Designing a minibinder against a Rokubacteria GHMP kinase domain protein

The target was a GHMP kinase C-terminal domain-containing protein from unclassified Candidatus Rokubacteria.

Target sequence: MAVPPETDVKALKRRVAPRLLAIDGVTGLGTPGGVLVVYLENDSAVLRREVDAALRAEGVPETHVVVTGEFKAQ

Starting binder sequence: MSKSRRVRIQGDNVGVELEVYKDKLINRSNGYEAYPPDPNGDATIPDEDNPDNYIYIKLSPEAARKLRRILKSL

All structures and binding outcomes described here were predicted by computer, and none was measured.

The first mutant carried the binder replacements Asn50→Asp + Ile57→Leu. Asn50, in a loop, grazed target Lys10, while Ile57, on the fifth strand, rested against target Phe71. Predicted binding was improved, and this mutant became the incumbent, the best design so far and the basis for further changes. Asp50 formed a salt bridge with Lys10, and Leu57 reached target Tyr39 as well as Phe71. Either the charge pair or the extra hydrophobic contact could account for the gain.

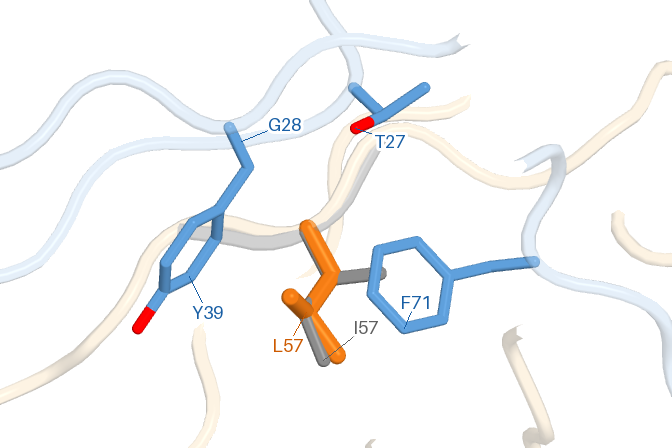
Ile57→Leu near target Tyr39 and Phe71, with the old side chain in gray, the new one in orange and target residues in blue. Dashes in these pictures mark polar contacts in a single prediction; only those that persist from model to model count as bonds in the text.

Tyr56→Phe removed the hydroxyl from a fifth-strand ring that lay against target Lys13, Ala17, Leu21 and Leu29. The replacement was predicted to be neutral, so the incumbent stayed. Phenylalanine kept all those contacts and the backbone hydrogen bond with Leu29, suggesting that the hydroxyl contributed little.

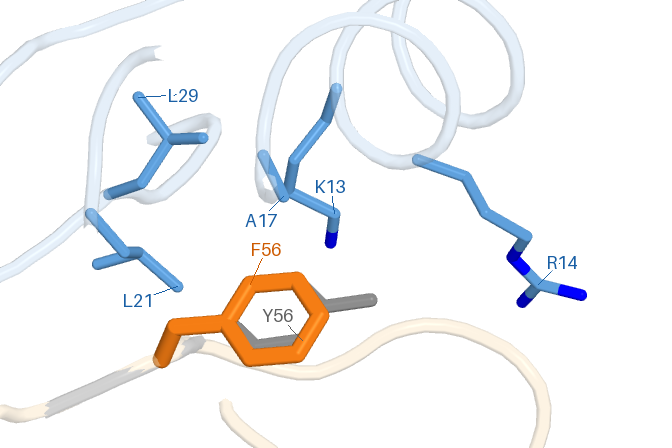
Tyr56→Phe with target Lys13, Ala17, Leu21 and Leu29.

Next came Gln10→Val + Lys58→Glu. On the binder's first strand, Gln10 paired its backbone with target Lys72 and touched target Gln74. On the fifth, Lys58 paired with target Thr27, leaned on Thr27 and Leu21, and hydrogen-bonded to the target backbone at Leu21, Ile23 and Val26. This mutant was expected to be a far weaker binder. Val10 preserved the old contacts, but Glu58 kept only those with Thr27, and binder Leu57 lost target Tyr39. Backbone carbonyl oxygens that suit a positive lysine would probably repel glutamate, although this pair could not separate the two replacements.

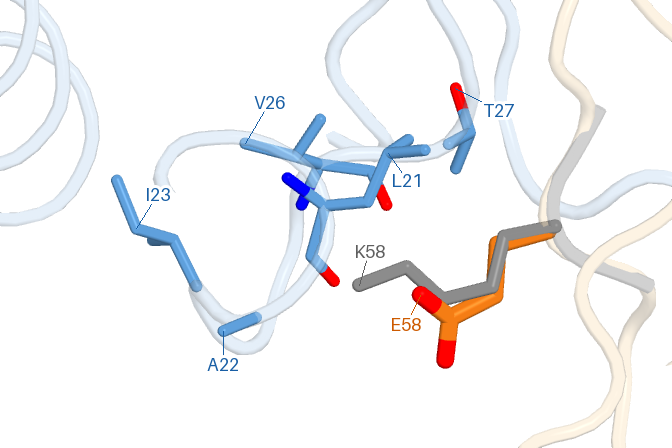
Lys58→Glu beside target Leu21, Ile23, Val26 and Thr27.

Asp12→Leu + Asn13→Asp altered a binder loop where Asp12 touched target Thr68 and shared a backbone hydrogen bond with it, and Asn13 brushed target Val67. Predicted binding was essentially unchanged, and neither replacement was kept. Leu12 held on to Thr68 and added contact with Val67, while Asp13 had no lasting partner. The backbone bond, available to either side chain at position 12, may have mattered more than the added packing.

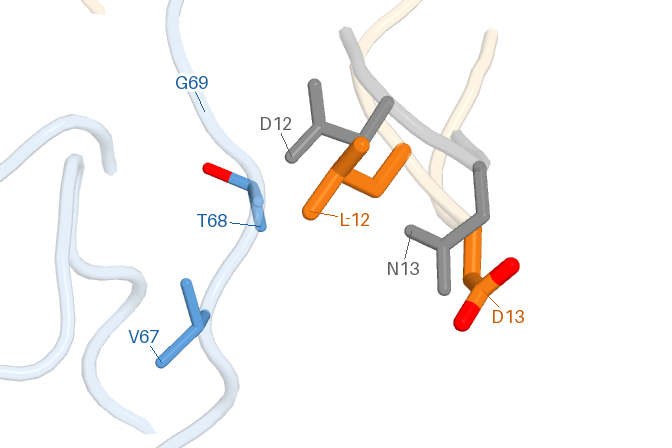
Asp12→Leu + Asn13→Asp alongside target Val67, Thr68 and Gly69.

In Ile55→Met + Ala63→Leu, the outgoing fifth-strand isoleucine sat against target Gly30, and the alanine, in the binder's helix, against target Lys72 and Ala73. The combination was predicted to be deleterious. Met55 made only glancing contacts. Leu63 retained the alanine's partners, but binder Ile9 lost target Ala73, and binder Ser60 lost its backbone bond with target Phe71. The larger leucine may have pushed that target strand away, though looser packing at position 55 could also have contributed.

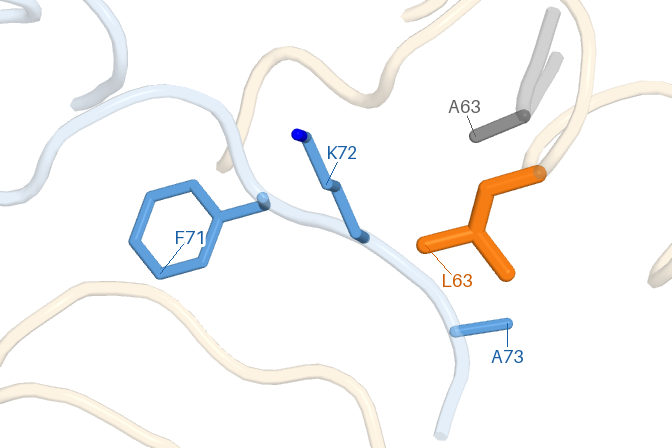
Ala63→Leu next to target Phe71, Lys72 and Ala73.

Asp12→Thr + Lys58→Tyr changed the loop residue paired with target Thr68 and the lysine that bonded to the target backbone at Leu21, Ile23 and Val26. Predicted binding was sharply reduced. Thr12 added a hydrogen bond to the Thr68 backbone. Tyr58 still engaged target Leu21 and Thr27 but not Ile23 or Val26, and binder Tyr56 lost its packing against target Leu29. A rigid ring may have fitted poorly where the slender lysine had been, although neither replacement was tested alone.

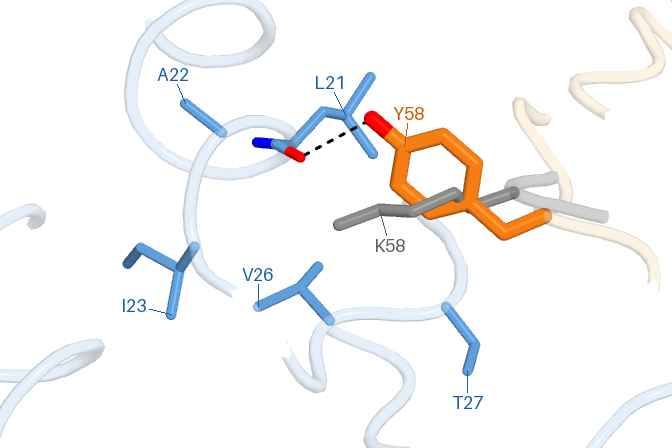
Lys58→Tyr with target Leu21, Ile23, Val26 and Thr27.

Asp12→Glu lengthened the acidic binder side chain beside target Thr68 by one carbon. The predicted effect was neutral, and the incumbent stood. Glu12 maintained the backbone bond and extended its contact to target Gly69, an addition that apparently counted for little.

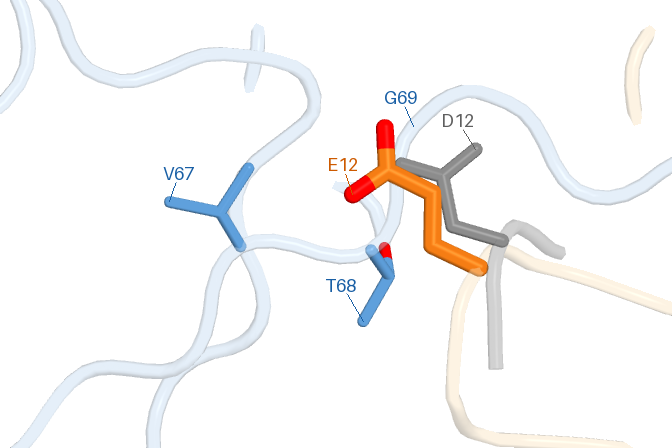
Asp12→Glu near target Val67, Thr68 and Gly69.

Ala43→Leu enlarged a residue on the binder's fourth strand that had no persistent contact with the target. The mutant was expected to be a stronger binder and became the incumbent. Leu43 had no steady target partner either, and binder Lys58 stopped resting against target Leu21, so the contacts did not explain the gain. Better packing within the binder itself was one possibility.

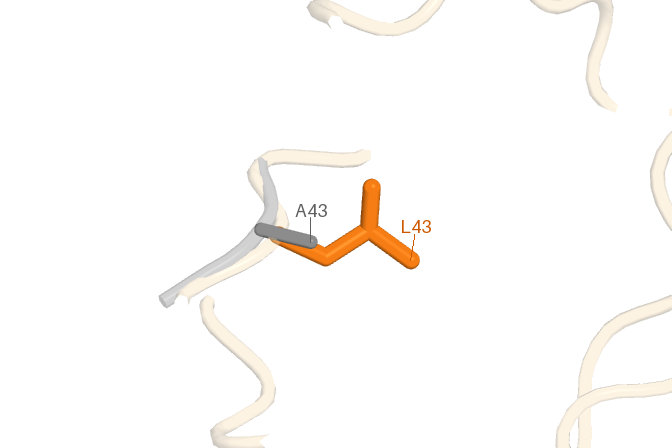
Ala43→Leu in the binder, with no target residue near enough to be drawn.

Lys58→Glu was then tried alone. In this incumbent, the lysine hydrogen-bonded to the backbone of target Leu21 and lay paired with target Thr27. The replacement was predicted to be strongly deleterious. Glu58 retained Thr27 but lost the Leu21 bond, and binder Tyr56 lost packing with target Ala17 and Leu29. A new hydrogen bond between binder Asp47 and target Thr31 did not compensate. Glutamate was thus enough to cause a large predicted loss, plausibly by placing negative charge near backbone oxygens and unsettling the strand.

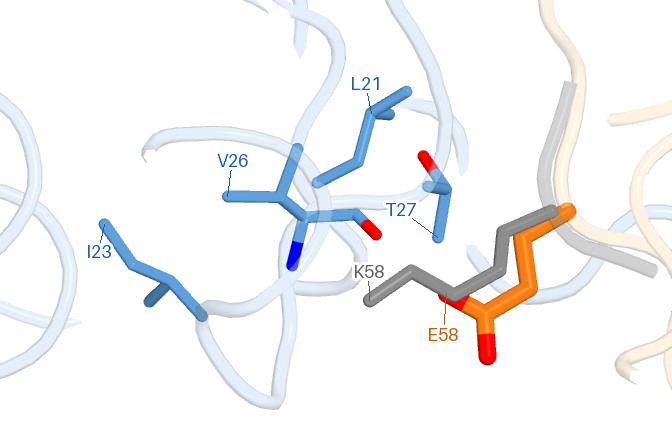
Lys58→Glu and the nearby target residues Leu21, Ile23, Val26 and Thr27.

Asn53→Asp put a charge on a binder loop residue that touched target Lys10 and hydrogen-bonded to target Lys13 and Thr31. Predicted binding stayed about the same, and asparagine was retained. Asp53 still touched Lys10 and formed a salt bridge with Lys13, but gave up the Thr31 bond, so gain and loss may have cancelled.

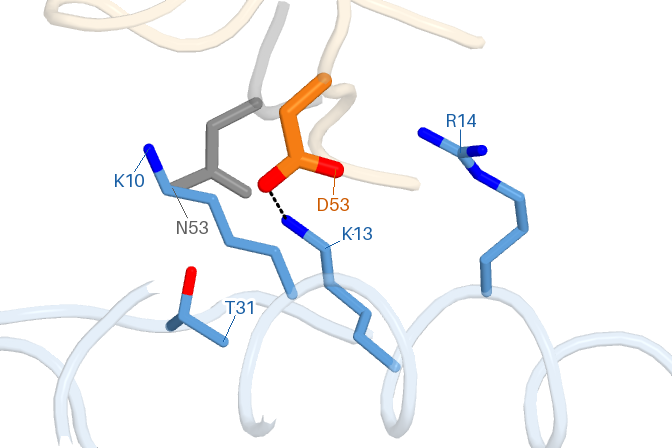
Asn53→Asp among target Lys10, Lys13, Arg14 and Thr31.

Asp12→Gln + Asp42→Ile removed two acidic binder side chains, one beside target Thr68 and the other on the fourth strand, just within reach of target Leu21. The pair was predicted to be beneficial, and both replacements entered the incumbent. Gln12 kept its Thr68 contacts and added target Gly69, while Ile42 settled against Leu21. Since glutamate at position 12 had reached Gly69 without benefit, the hydrophobic contact at 42 seemed the likelier cause, but no mutant isolated it.

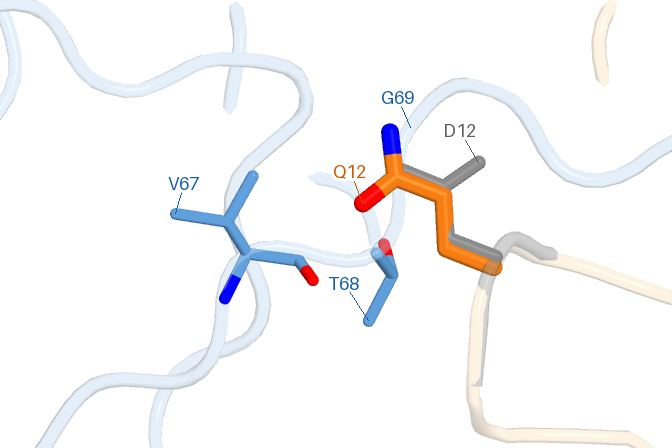
Asp12→Gln beside target Val67, Thr68 and Gly69.

Leu57→Met + Lys58→Gln changed neighbors on the fifth strand. The leucine contacted target Tyr39 and Phe71, and the lysine bonded to the target backbone at Leu21, Ile23 and Val26. Predicted binding was about unchanged, leaving the incumbent in place. Met57 touched only Phe71, and Gln58 kept only the packing and backbone pairing with target Thr27. The lysine's side-chain bonds therefore appeared dispensable here, suggesting that the earlier losses owed more to unsuitable charge or bulk than to missing hydrogen bonds.

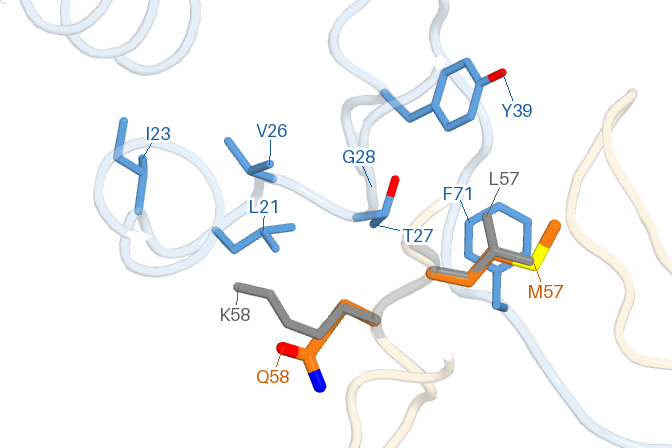
Leu57→Met + Lys58→Gln with target Leu21, Thr27, Tyr39 and Phe71.

Lys66→Thr shortened a residue in the binder's helix that lay against target Ala73 and hydrogen-bonded to its backbone. This mutant was expected to bind about as well as the incumbent and was not adopted. Thr66 preserved the packing without the hydrogen bond, which was probably worth little.

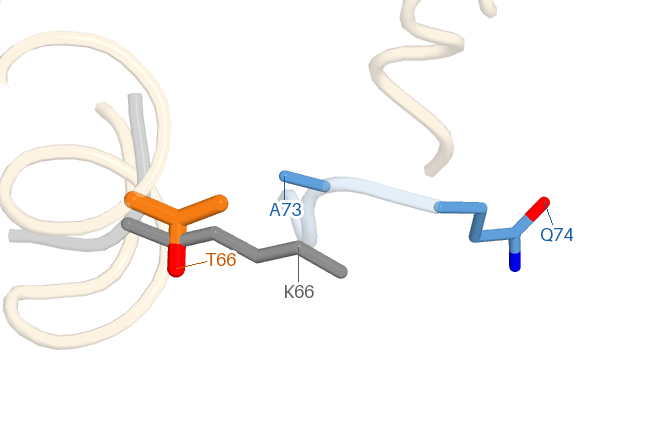
Lys66→Thr near target Ala73 and Gln74.

Ile9→Tyr + Asn53→Tyr introduced two aromatic rings. Ile9, on the first strand, nestled against target Phe71 and Ala73, while Asn53 touched target Lys10 and bonded to target Lys13 and Thr31. Predicted binding was greatly reduced. Tyr9 kept Ala73 but lost Phe71. Tyr53 remained on Lys10 but traded its former hydrogen bonds for contact with target Glu6, including a bond to its backbone. Either ring may have been too large to sit where the original side chain had.

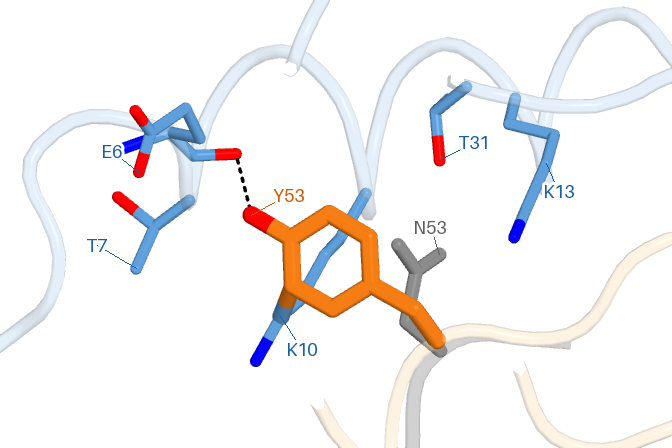
Asn53→Tyr with target Glu6, Lys10, Lys13 and Thr31.

Leu57→Phe placed a ring at the fifth-strand position facing target Tyr39 and Phe71. The change was predicted to be neutral, so leucine stayed. Phe57 contacted the same aromatic residues, suggesting that this patch accepted hydrophobic side chains of several shapes and offered no special reward for a ring.

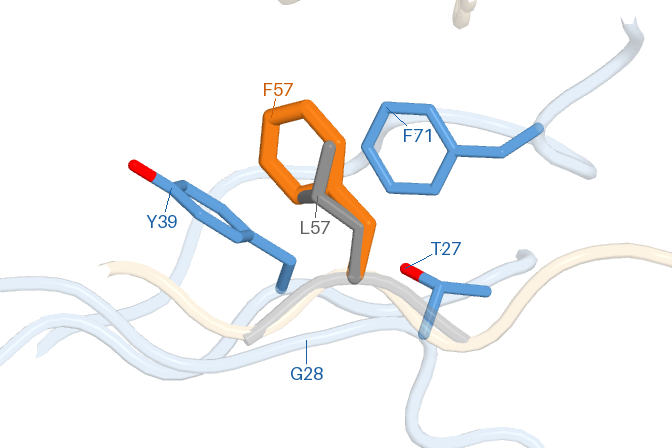
Leu57→Phe beside target Tyr39 and Phe71.

Gly11→Leu + Lys66→Leu replaced a loop glycine that skimmed target Thr68, Glu70 and Phe71, together with the helix lysine that engaged target Ala73. The result was expected to be a much weaker binder. Leu11 pressed against Thr68 and Phe71, while Leu66 hardly reached Ala73. Binder Ile9, Gln12 and Val14 lost their contacts with target Ala73, Gly69 and Phe71, respectively. Because position 66 had tolerated threonine, suspicion fell mainly on losing glycine, whose small size and flexibility may have let the loop fit closely. A contribution from Leu66 could not be excluded.

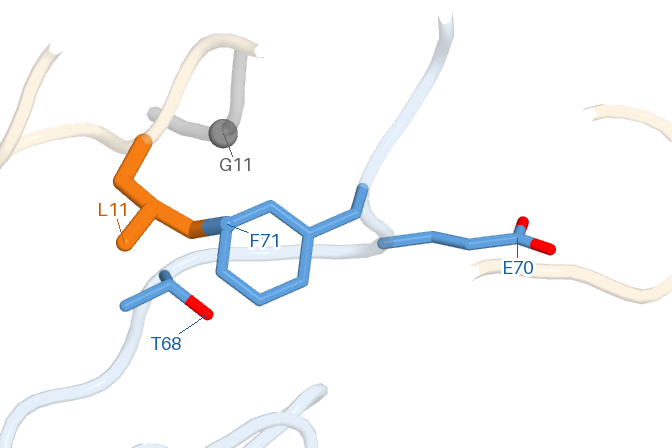
Gly11→Leu next to target Thr68, Glu70 and Phe71.

Asp52→Gln + Ile55→Val changed a loop residue in faint contact with target Lys10 and Arg14, and a strand residue that now only brushed target Leu29. Predicted binding was effectively unchanged, and the incumbent remained. Gln52 had no stable target contact, and Val55 just grazed target Lys13 and Leu29, consistent with modest changes at the margin of the interface.

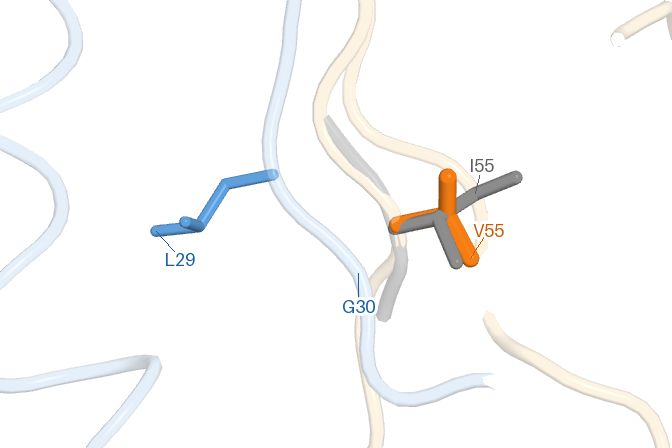
Ile55→Val near target Leu29 and Gly30.

The best design overall carried Asp12→Gln + Asp42→Ile + Ala43→Leu + Asn50→Asp + Ile57→Leu. It was expected to be a far stronger binder than the starting design, and its interface was predicted with confidence.

Final binder sequence: MSKSRRVRIQGQNVGVELEVYKDKLINRSNGYEAYPPDPNGILTIPDEDDPDNYIYLKLSPEAARKLRRILKSL

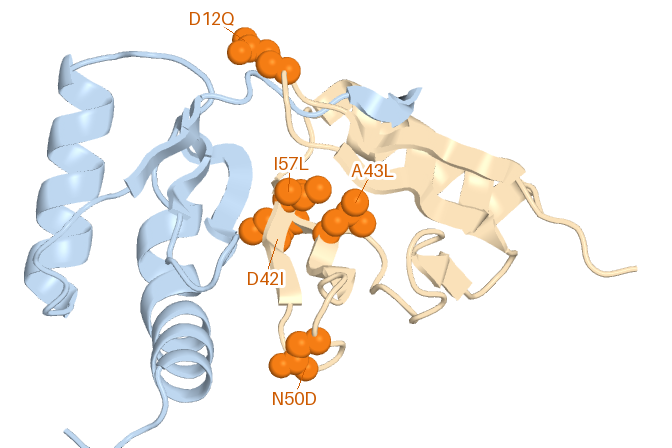
The whole final complex, with the target in pale blue, the binder in pale orange and side chains that differ from the start as orange spheres.

Taken together, the predictions favored a binder that paired its backbone with the target's in two regions. Binder positions 56 and 58 bonded to target Leu29 and Thr27, while positions 8, 10, 12 and 60 held the target stretch from Thr68 to Gln74. Hydrophobic side chains surrounded these bonds. Binder Ile9, Val14 and Leu57 gathered around target Phe71, with phenylalanine equally acceptable at 57. Tyrosine or phenylalanine at 56 covered the target helix, joined by Ile42 at target Leu21. Leucine was preferred over alanine at 43, away from the interface.

Near target Lys10 and Lys13, the favored design used short polar side chains, aspartate at binder position 50 and asparagine at 53, where aspartate also served. Position 58 suited lysine and tolerated glutamine alongside Met57, while position 12 accepted varied chemistry. The clearest thing to avoid was glutamate at 58. With less certainty, because the evidence came from paired replacements, the predictions also disfavored tyrosine at binder positions 9, 53 and 58, and supported keeping Gly11 and Ala63 small.